# Fitting a helical minibinder to a hydrophobic site with a charged rim

This site posed a mixed chemical problem: a binder had to cover nonpolar side chains on a set of strands and a neighboring helix, while accommodating arginines, acidic groups and exposed backbone around the edge. The target was a Gfo/Idh/MocA-like oxidoreductase N-terminal domain-containing protein from Mycolicibacterium.

Target sequence: MSDLRVAVLGVGVMGADHVARISSRISGARVTVVNDFVTEKAEQIASETPGCRAVSDPLDAIADSDVDAVVLATPGSTHEKQLLACLEHAKPVMCEKPLTTDVSTSLEIVRREAELARPLIQVGFMRRFDEEYMALKTLLDSGELGAPLVMH

Starting 70-residue minibinder: GPRELTEDQAISLGVIYLHLYMEEPTDEEYAEARRLLRETYRRLEREGASEREIWEELYRVIREFYEENQ

Computed backbone of the complex, before any changes:
């Protein structure tokens, strides 16, 4: 199959919008798996999305060899385990901010990604690249840890 | 296990990155982004670039496209 098969984890307002727009506007990609803590939300979205199924465990979606890429729209407190699984399974992942809820955890995830042959993680918020995430990656690449991040 | 993406899949992934960041791209913006990503991918592949170099350049193209069209 030449289509990119996408799992969307978390299908609240943001995640459901991602499912709808990827499915309707992006040729060459399909949403094939969804998950939500509220099972009924995931089942409803899957029923409305051709070729899509709901799964009960987000880590099963990430490990699935029939999933090519992952969108994380789950609560930030759940991201650490989900991001580490994406790195382990070499799954490109688009993560809603925050990357994680703890700076040291976020830094460790970025360090592990930097060792890979391909950058896997993109972080965004409400139609913007996450400037804090990009600044953290730049800081790590420069070796100037401890410099304050600039917020606007 | 994990696998490398095809050219078409890599371009589709790049378009999804744009969708996540850019407010409501038009069909013309999607088409232009696809063209730029495919041209970039094919150029770097011809030059023998590594997978990391290809993806870093694709991300740069996406960021510049977003910045120019916001």

All structures and binding outcomes here were computed, not measured.

The binder's first helix lay across target L4, I22, I26 and M94, and its third helix met target R118 and P119. Each mutant carried replacements in the parent sequence, the best binder so far, which changed only when predicted binding improved.

## Mutant 1

Y17→Q/L20→M, placed in the starting sequence, shifted predicted binding favorably, and both replacements were kept. Binder M20 gave up leucine's backbone hydrogen bond to target R127 but reached beyond M94 to H18 and V71, plausibly because its unbranched chain fitted farther into the site. Binder Q17 kept target Q122 and released M94.

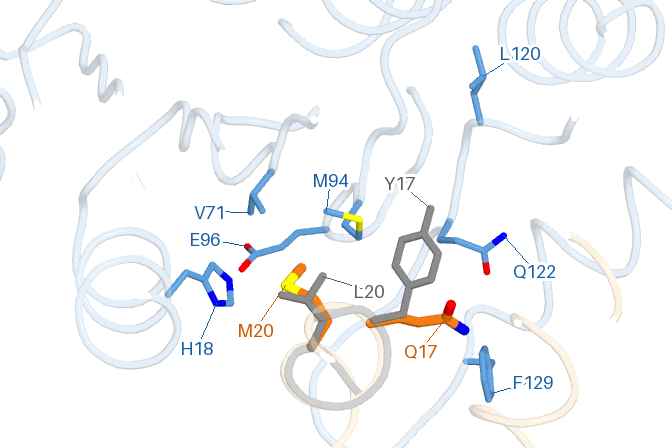
L20→M and Y17→Q, with old side chains gray, new ones orange, and target residues including H18, V71, M94 and Q122 blue. Here and below, any dashes link polar atoms that lie close in one sampled model; the text goes by what most predictions agree on, which may be fewer bonds.

## Mutant 2

The modelled interface after Q9→S/E51→T/R52→W was far less stable. The binder's shorter S9 and T51 largely withdrew from target L4 and R118, respectively. Binder W52 still packed against target R118 but lacked arginine's hydrogen bond to the L116 backbone.

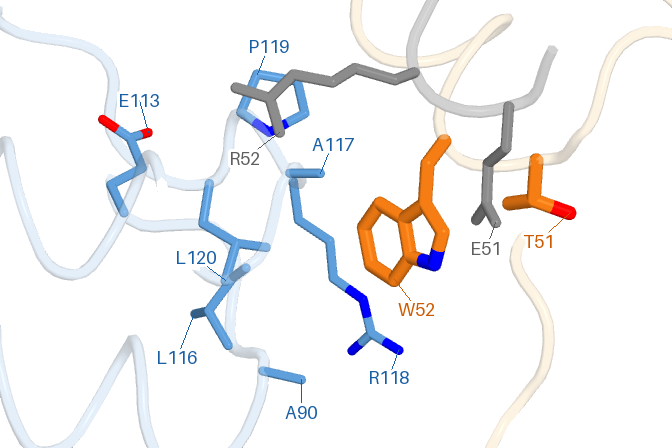
R52→W and E51→T beside target L116, R118 and L120.

## Mutant 3

With L13→T/Q17→M/Y21→R/E23→R, the binder was expected to bind far less tightly. Its small, polar T13 only grazed target L4, P92 and M94, which leucine had covered. That loss may have outweighed a new salt bridge from binder R21 to target D130.

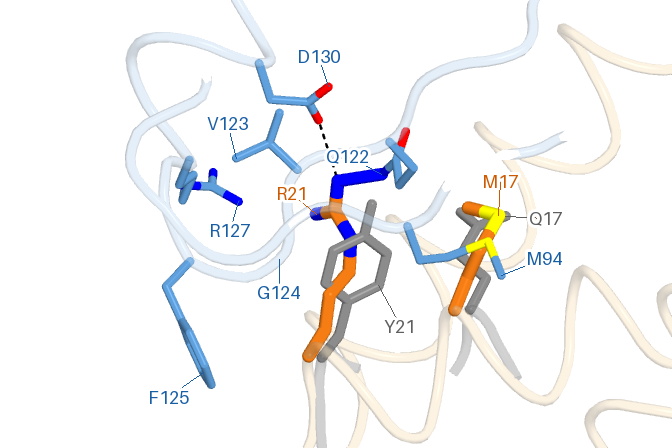
Y21→R and Q17→M near target M94, Q122 and D130.

## Mutant 4

In the prediction, P2→E/Q9→M seemed to bind less strongly than the parent sequence. Binder M9 lay against target L4 as glutamine had, and binder E2 met target A90. Elsewhere, binder L5 and E56 lost their packing with target L4 and P119, respectively.

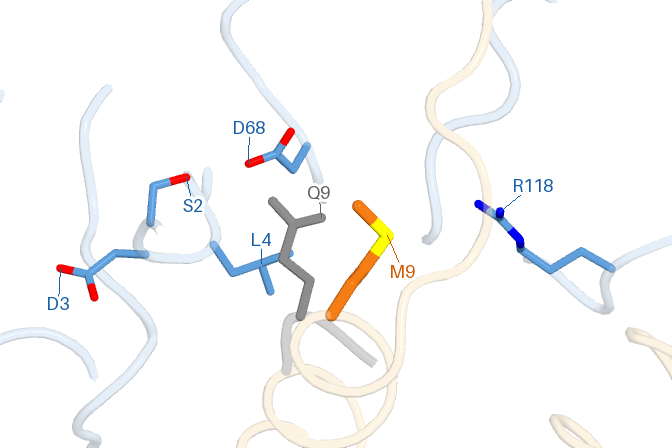
Q9→M beside target S2, D3 and L4.

## Mutant 5

L13→E/P25→F shifted predicted binding very unfavorably, and the binder could not be placed reliably. Burying a carboxylate among nonpolar target L4, P92 and M94 was a likely cause, although the binder also lost the loop proline whose backbone had bonded to target R25.

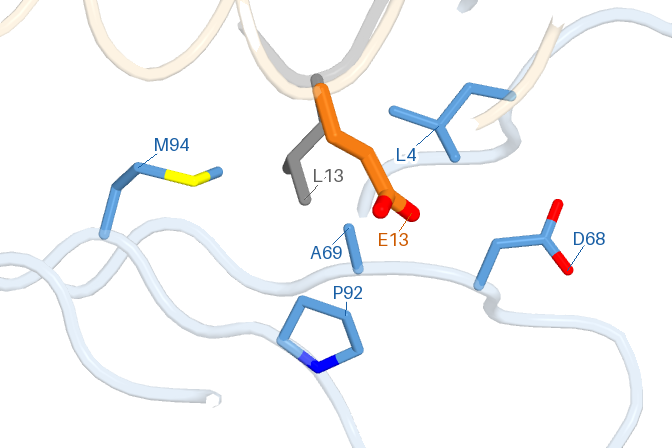
L13→E laid onto the parent's pose, near target L4, P92 and M94.

## Mutant 6

The computed interface after M20→W/E23→R/E51→M/E56→N was less stable. Binder W20 kept methionine's partners and added target E96, but binder R23 brought positive charge near target R21, a possible repulsion. Both third-helix replacements loosened contact with target R118 or P119.

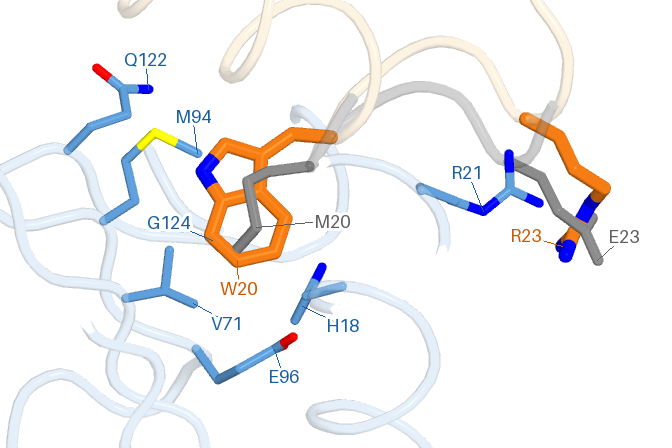
M20→W and E23→R near target H18, R21, V71 and E96.

## Mutant 7

With D8→F/E23→Y/T26→Q, weaker binding was expected. Binder F8 spread across target M1, S2 and G28, while position 23 of the binder lost its backbone hydrogen bond to target R21. Extra packing against a chain end perhaps offered little compensation.

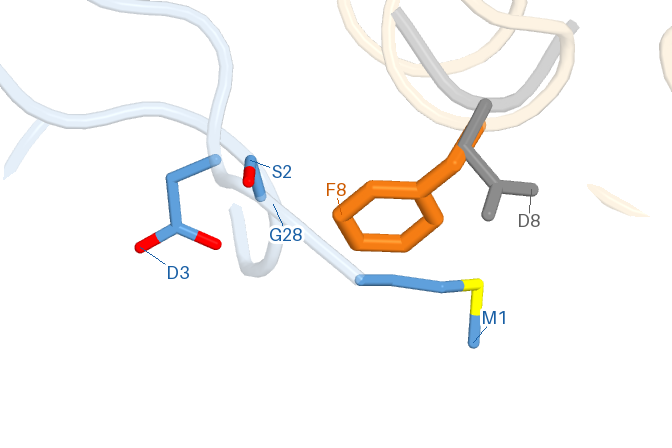
D8→F beside target M1, S2 and G28.

## Mutant 8

The G14→H/H19→F/E23→G/E24→D mutant was predicted to bind more strongly and became the parent sequence. Binder F19 gave up a hydrogen bond to target H18 and rested against R21, R25 and I26, where arginine's aliphatic stems could suit a nonpolar ring. In the binder's adjoining loop, D24 formed a salt bridge with target R25. Binder G23 kept its backbone bond and H14 had no lasting partner; individual contributions could not be separated.

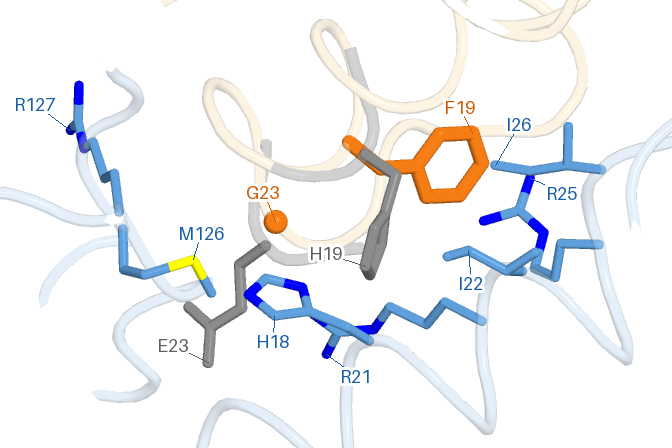
H19→F and E23→G near target R21, R25 and I26.

## Mutant 9

Placed in the parent sequence, Q17→H/R34→Q/Q70→I shifted computed binding unfavorably. Binder H17 gained a hydrogen bond to target Q122, but the other replacements removed bonds to the target's S27 backbone and R127, apparently a poor exchange.

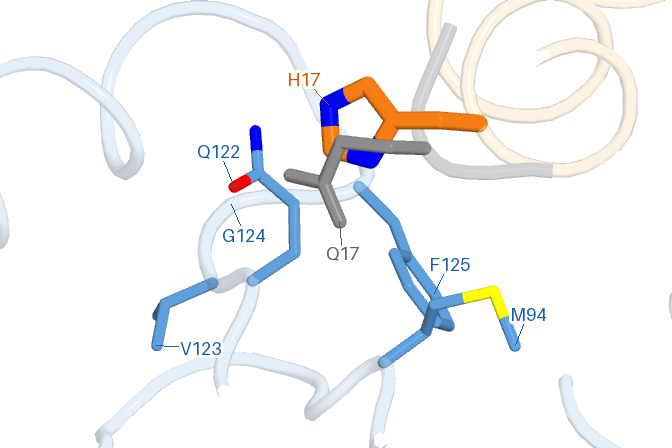
Q17→H beside target M94 and Q122.

## Mutant 10

The modelled interface after S12→A/V15→I/Y21→I was more stable, and these replacements were carried forward. Binder A12 traded a hydrogen bond to the target's S27 backbone for packing against G28, a close approach that may suit a methyl group. Binder I15 stayed on target I26, while binder I21 largely left target F125. The binder's Q9 and H14 gained hydrogen bonds to the target's S2 backbone and Q122, respectively.

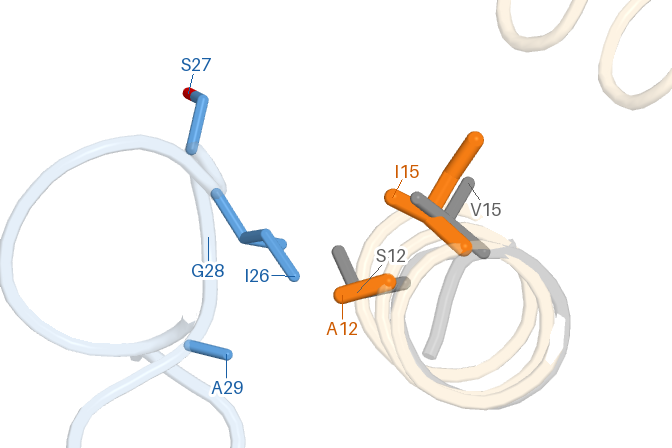
S12→A and V15→I beside target I26, S27 and G28.

## Mutant 11

With Q9→N/A12→F/F19→W, the binder was expected to bind much less tightly. Its F12 reached target L4, V6, I22, A29 and A69, but its N9 lacked the hydrogen bonds to target S2, and its W19 left target R25 and I26. The larger rings may have displaced the helix.

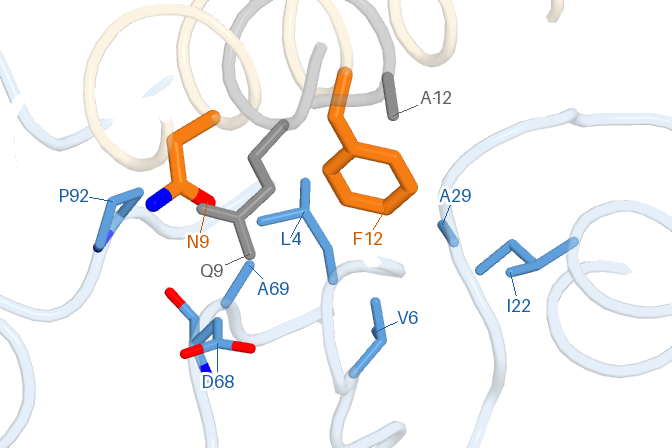
A12→F and Q9→N among target L4, V6, I22 and P92.

## Mutant 12

I16→R/R34→M appeared, in the model, to bind far less strongly, with no dependable placement. Binder I16 had rested on target I22, I26 and M94, presumably a poor setting for a charge. Methionine also could not replace binder R34's hydrogen bond to target S27.

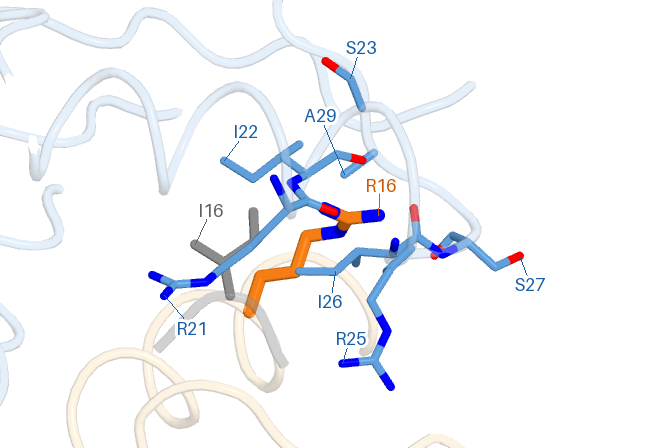
I16→R laid onto the parent's pose, near target I22 and I26.

## Mutant 13

I16→Y/M20→Y/I21→L/D24→E moved predicted binding sharply downward. Binder Y16 added a hydrogen bond to target H18, but binder Y20 left target V71, M94 and E96, and binder L13 also lost target M94, suggesting crowding. Binder E24 preserved the salt bridges to target R21 and R25.

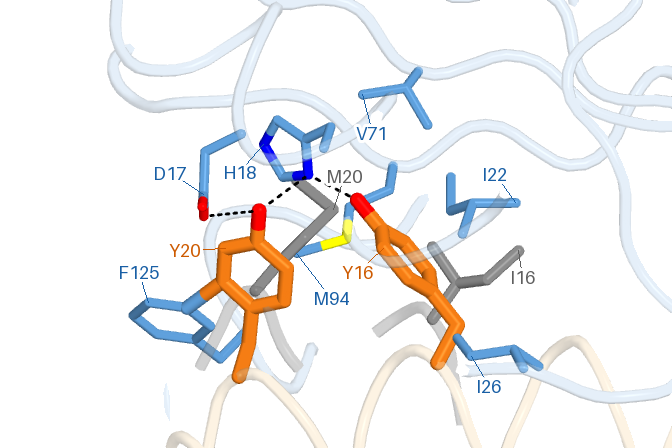
I16→Y and M20→Y near target H18, V71 and M94.

## Mutant 14

The computed interface after D8→I/L13→I/F19→H/D24→Q was less stable. The binder's β-branched I13 exchanged target M94 for A69. Its H19 regained the bond to target H18 but left R25 and I26, and its neutral Q24 could not form salt bridges.

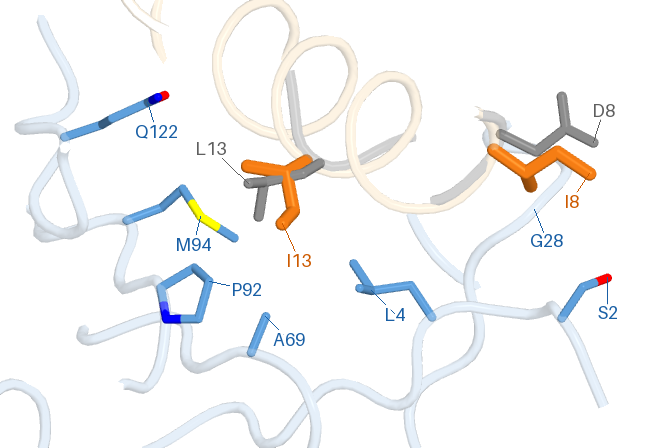
L13→I and D8→I near target S2, L4, A69 and M94.

## Mutant 15

With Q9→L/L13→F, the binder was expected to bind about as tightly, so the parent sequence stayed. Binder F13 kept leucine's partners and added target A69, V93 and Q122, while binder L9 forfeited the hydrogen bonds to target S2. The effects may have cancelled.

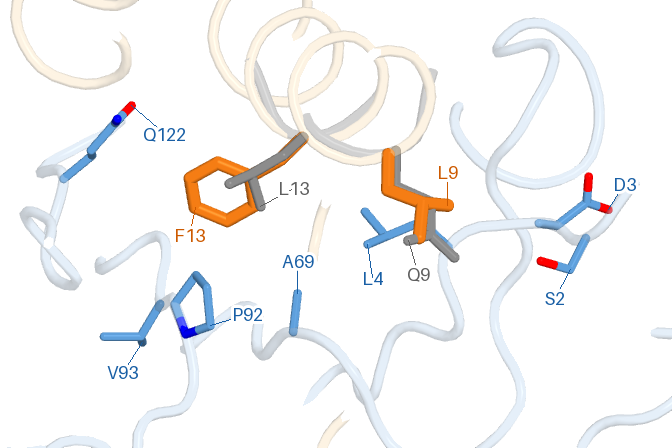
L13→F and Q9→L near target S2, L4, P92 and V93.

## Mutant 16

The L13→Y/I16→Y/T26→Q mutant was predicted to bind far less strongly. The tyrosines kept the old partners and added hydrogen bonds to the target's V93 backbone and H18, so the contacts did not readily explain the drop. The cost of burying bulky, hydroxyl-bearing rings was one possibility.

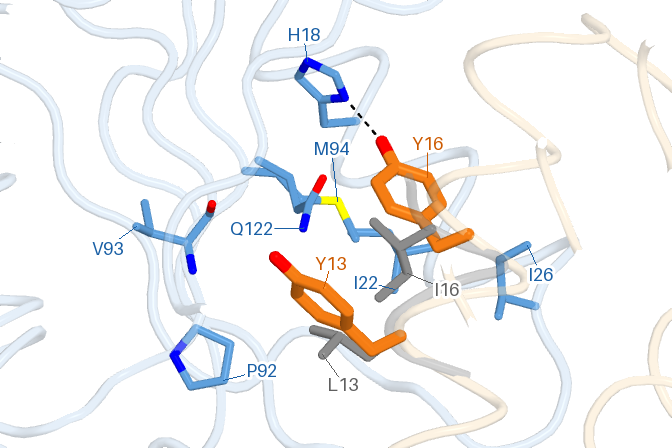
L13→Y and I16→Y near target H18, V93 and M94.

## Mutant 17

Q17→F/R34→N/Y59→F left predicted binding about where it was and was not kept. Binder F17 and F59 added packing with target M94 and P119, respectively, perhaps balancing lost hydrogen bonds to target S27, Q122 and D130.

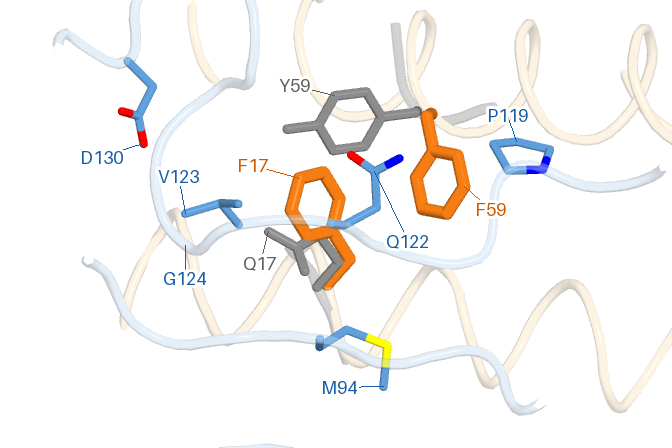
Q17→F and Y59→F near target M94, P119, Q122 and D130.

## Mutant 18

The modelled interface after P2→Y/D8→L/A12→V/E56→D was less stable. Binder V12 added target L4 and A29, yet binder Q9 lost its bonds to target S2, as though the extra bulk had nudged the helix. The binder's shorter D56 only brushed target P119.

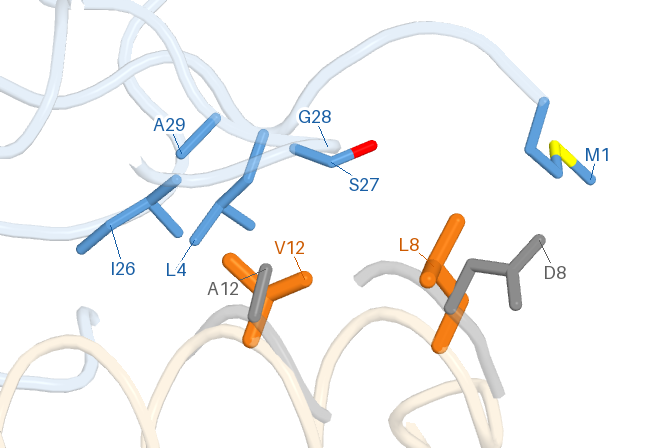
A12→V and D8→L near target L4, G28 and A29.

## Mutant 19

With F19→Y/D24→F, the binder was expected to bind less tightly. Its Y19 kept phenylalanine's partners, so the likelier cause lay in the loop, where binder F24 lost the salt bridges to target R21 and R25, and binder P25 lost its backbone bond to target R25.

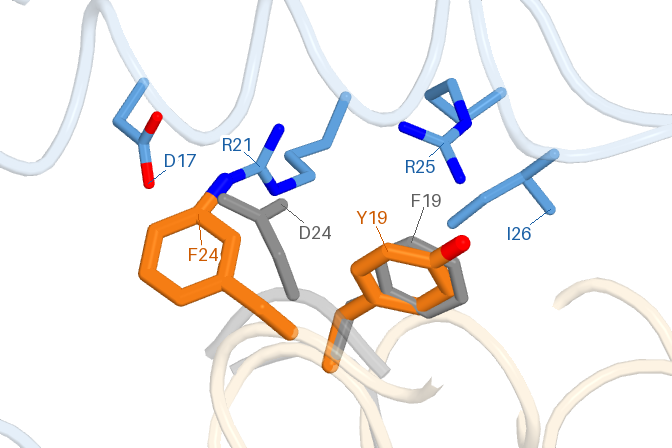
F19→Y and D24→F beside target R21, R25 and I26.

## What the predictions favored

Mutant 10 was the best overall, with a confidently modelled interface and far better predicted binding than the start. It carried S12→A/G14→H/V15→I/Y17→Q/H19→F/L20→M/Y21→I/E23→G/E24→D.

Final sequence: GPRELTEDQAIALHIIQLFMIMGDPTDEEYAEARRLLRETYRRLEREGASEREIWEELYRVIREFYEENQ

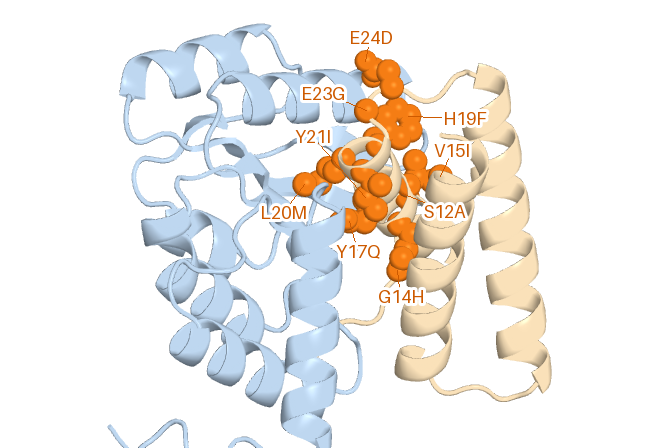
The final complex, with the target pale blue, the binder pale orange and side chains that differ from the start as orange spheres.

Because replacements always came in groups, preferences at single positions remained inferences. The predictions favored a nonpolar face on the binder's first helix: a small A12 against target G28, leucine or possibly phenylalanine at 13, I16 over target I22, I26 and M94, and a flexible M20 reaching target V71.

At the rim, they favored binder F19 and an acidic D24 against target R21 and R25, with binder Q9 hydrogen bonding to target S2. On the third helix, they favored keeping binder E51, R52 and E56 along the target's R118–P119 loop. They disfavored charge at binder positions 13 and 16, bulk at 12, tyrosine at 16, and loss of the acid at 24, and added contacts alone were a poor guide to improvement.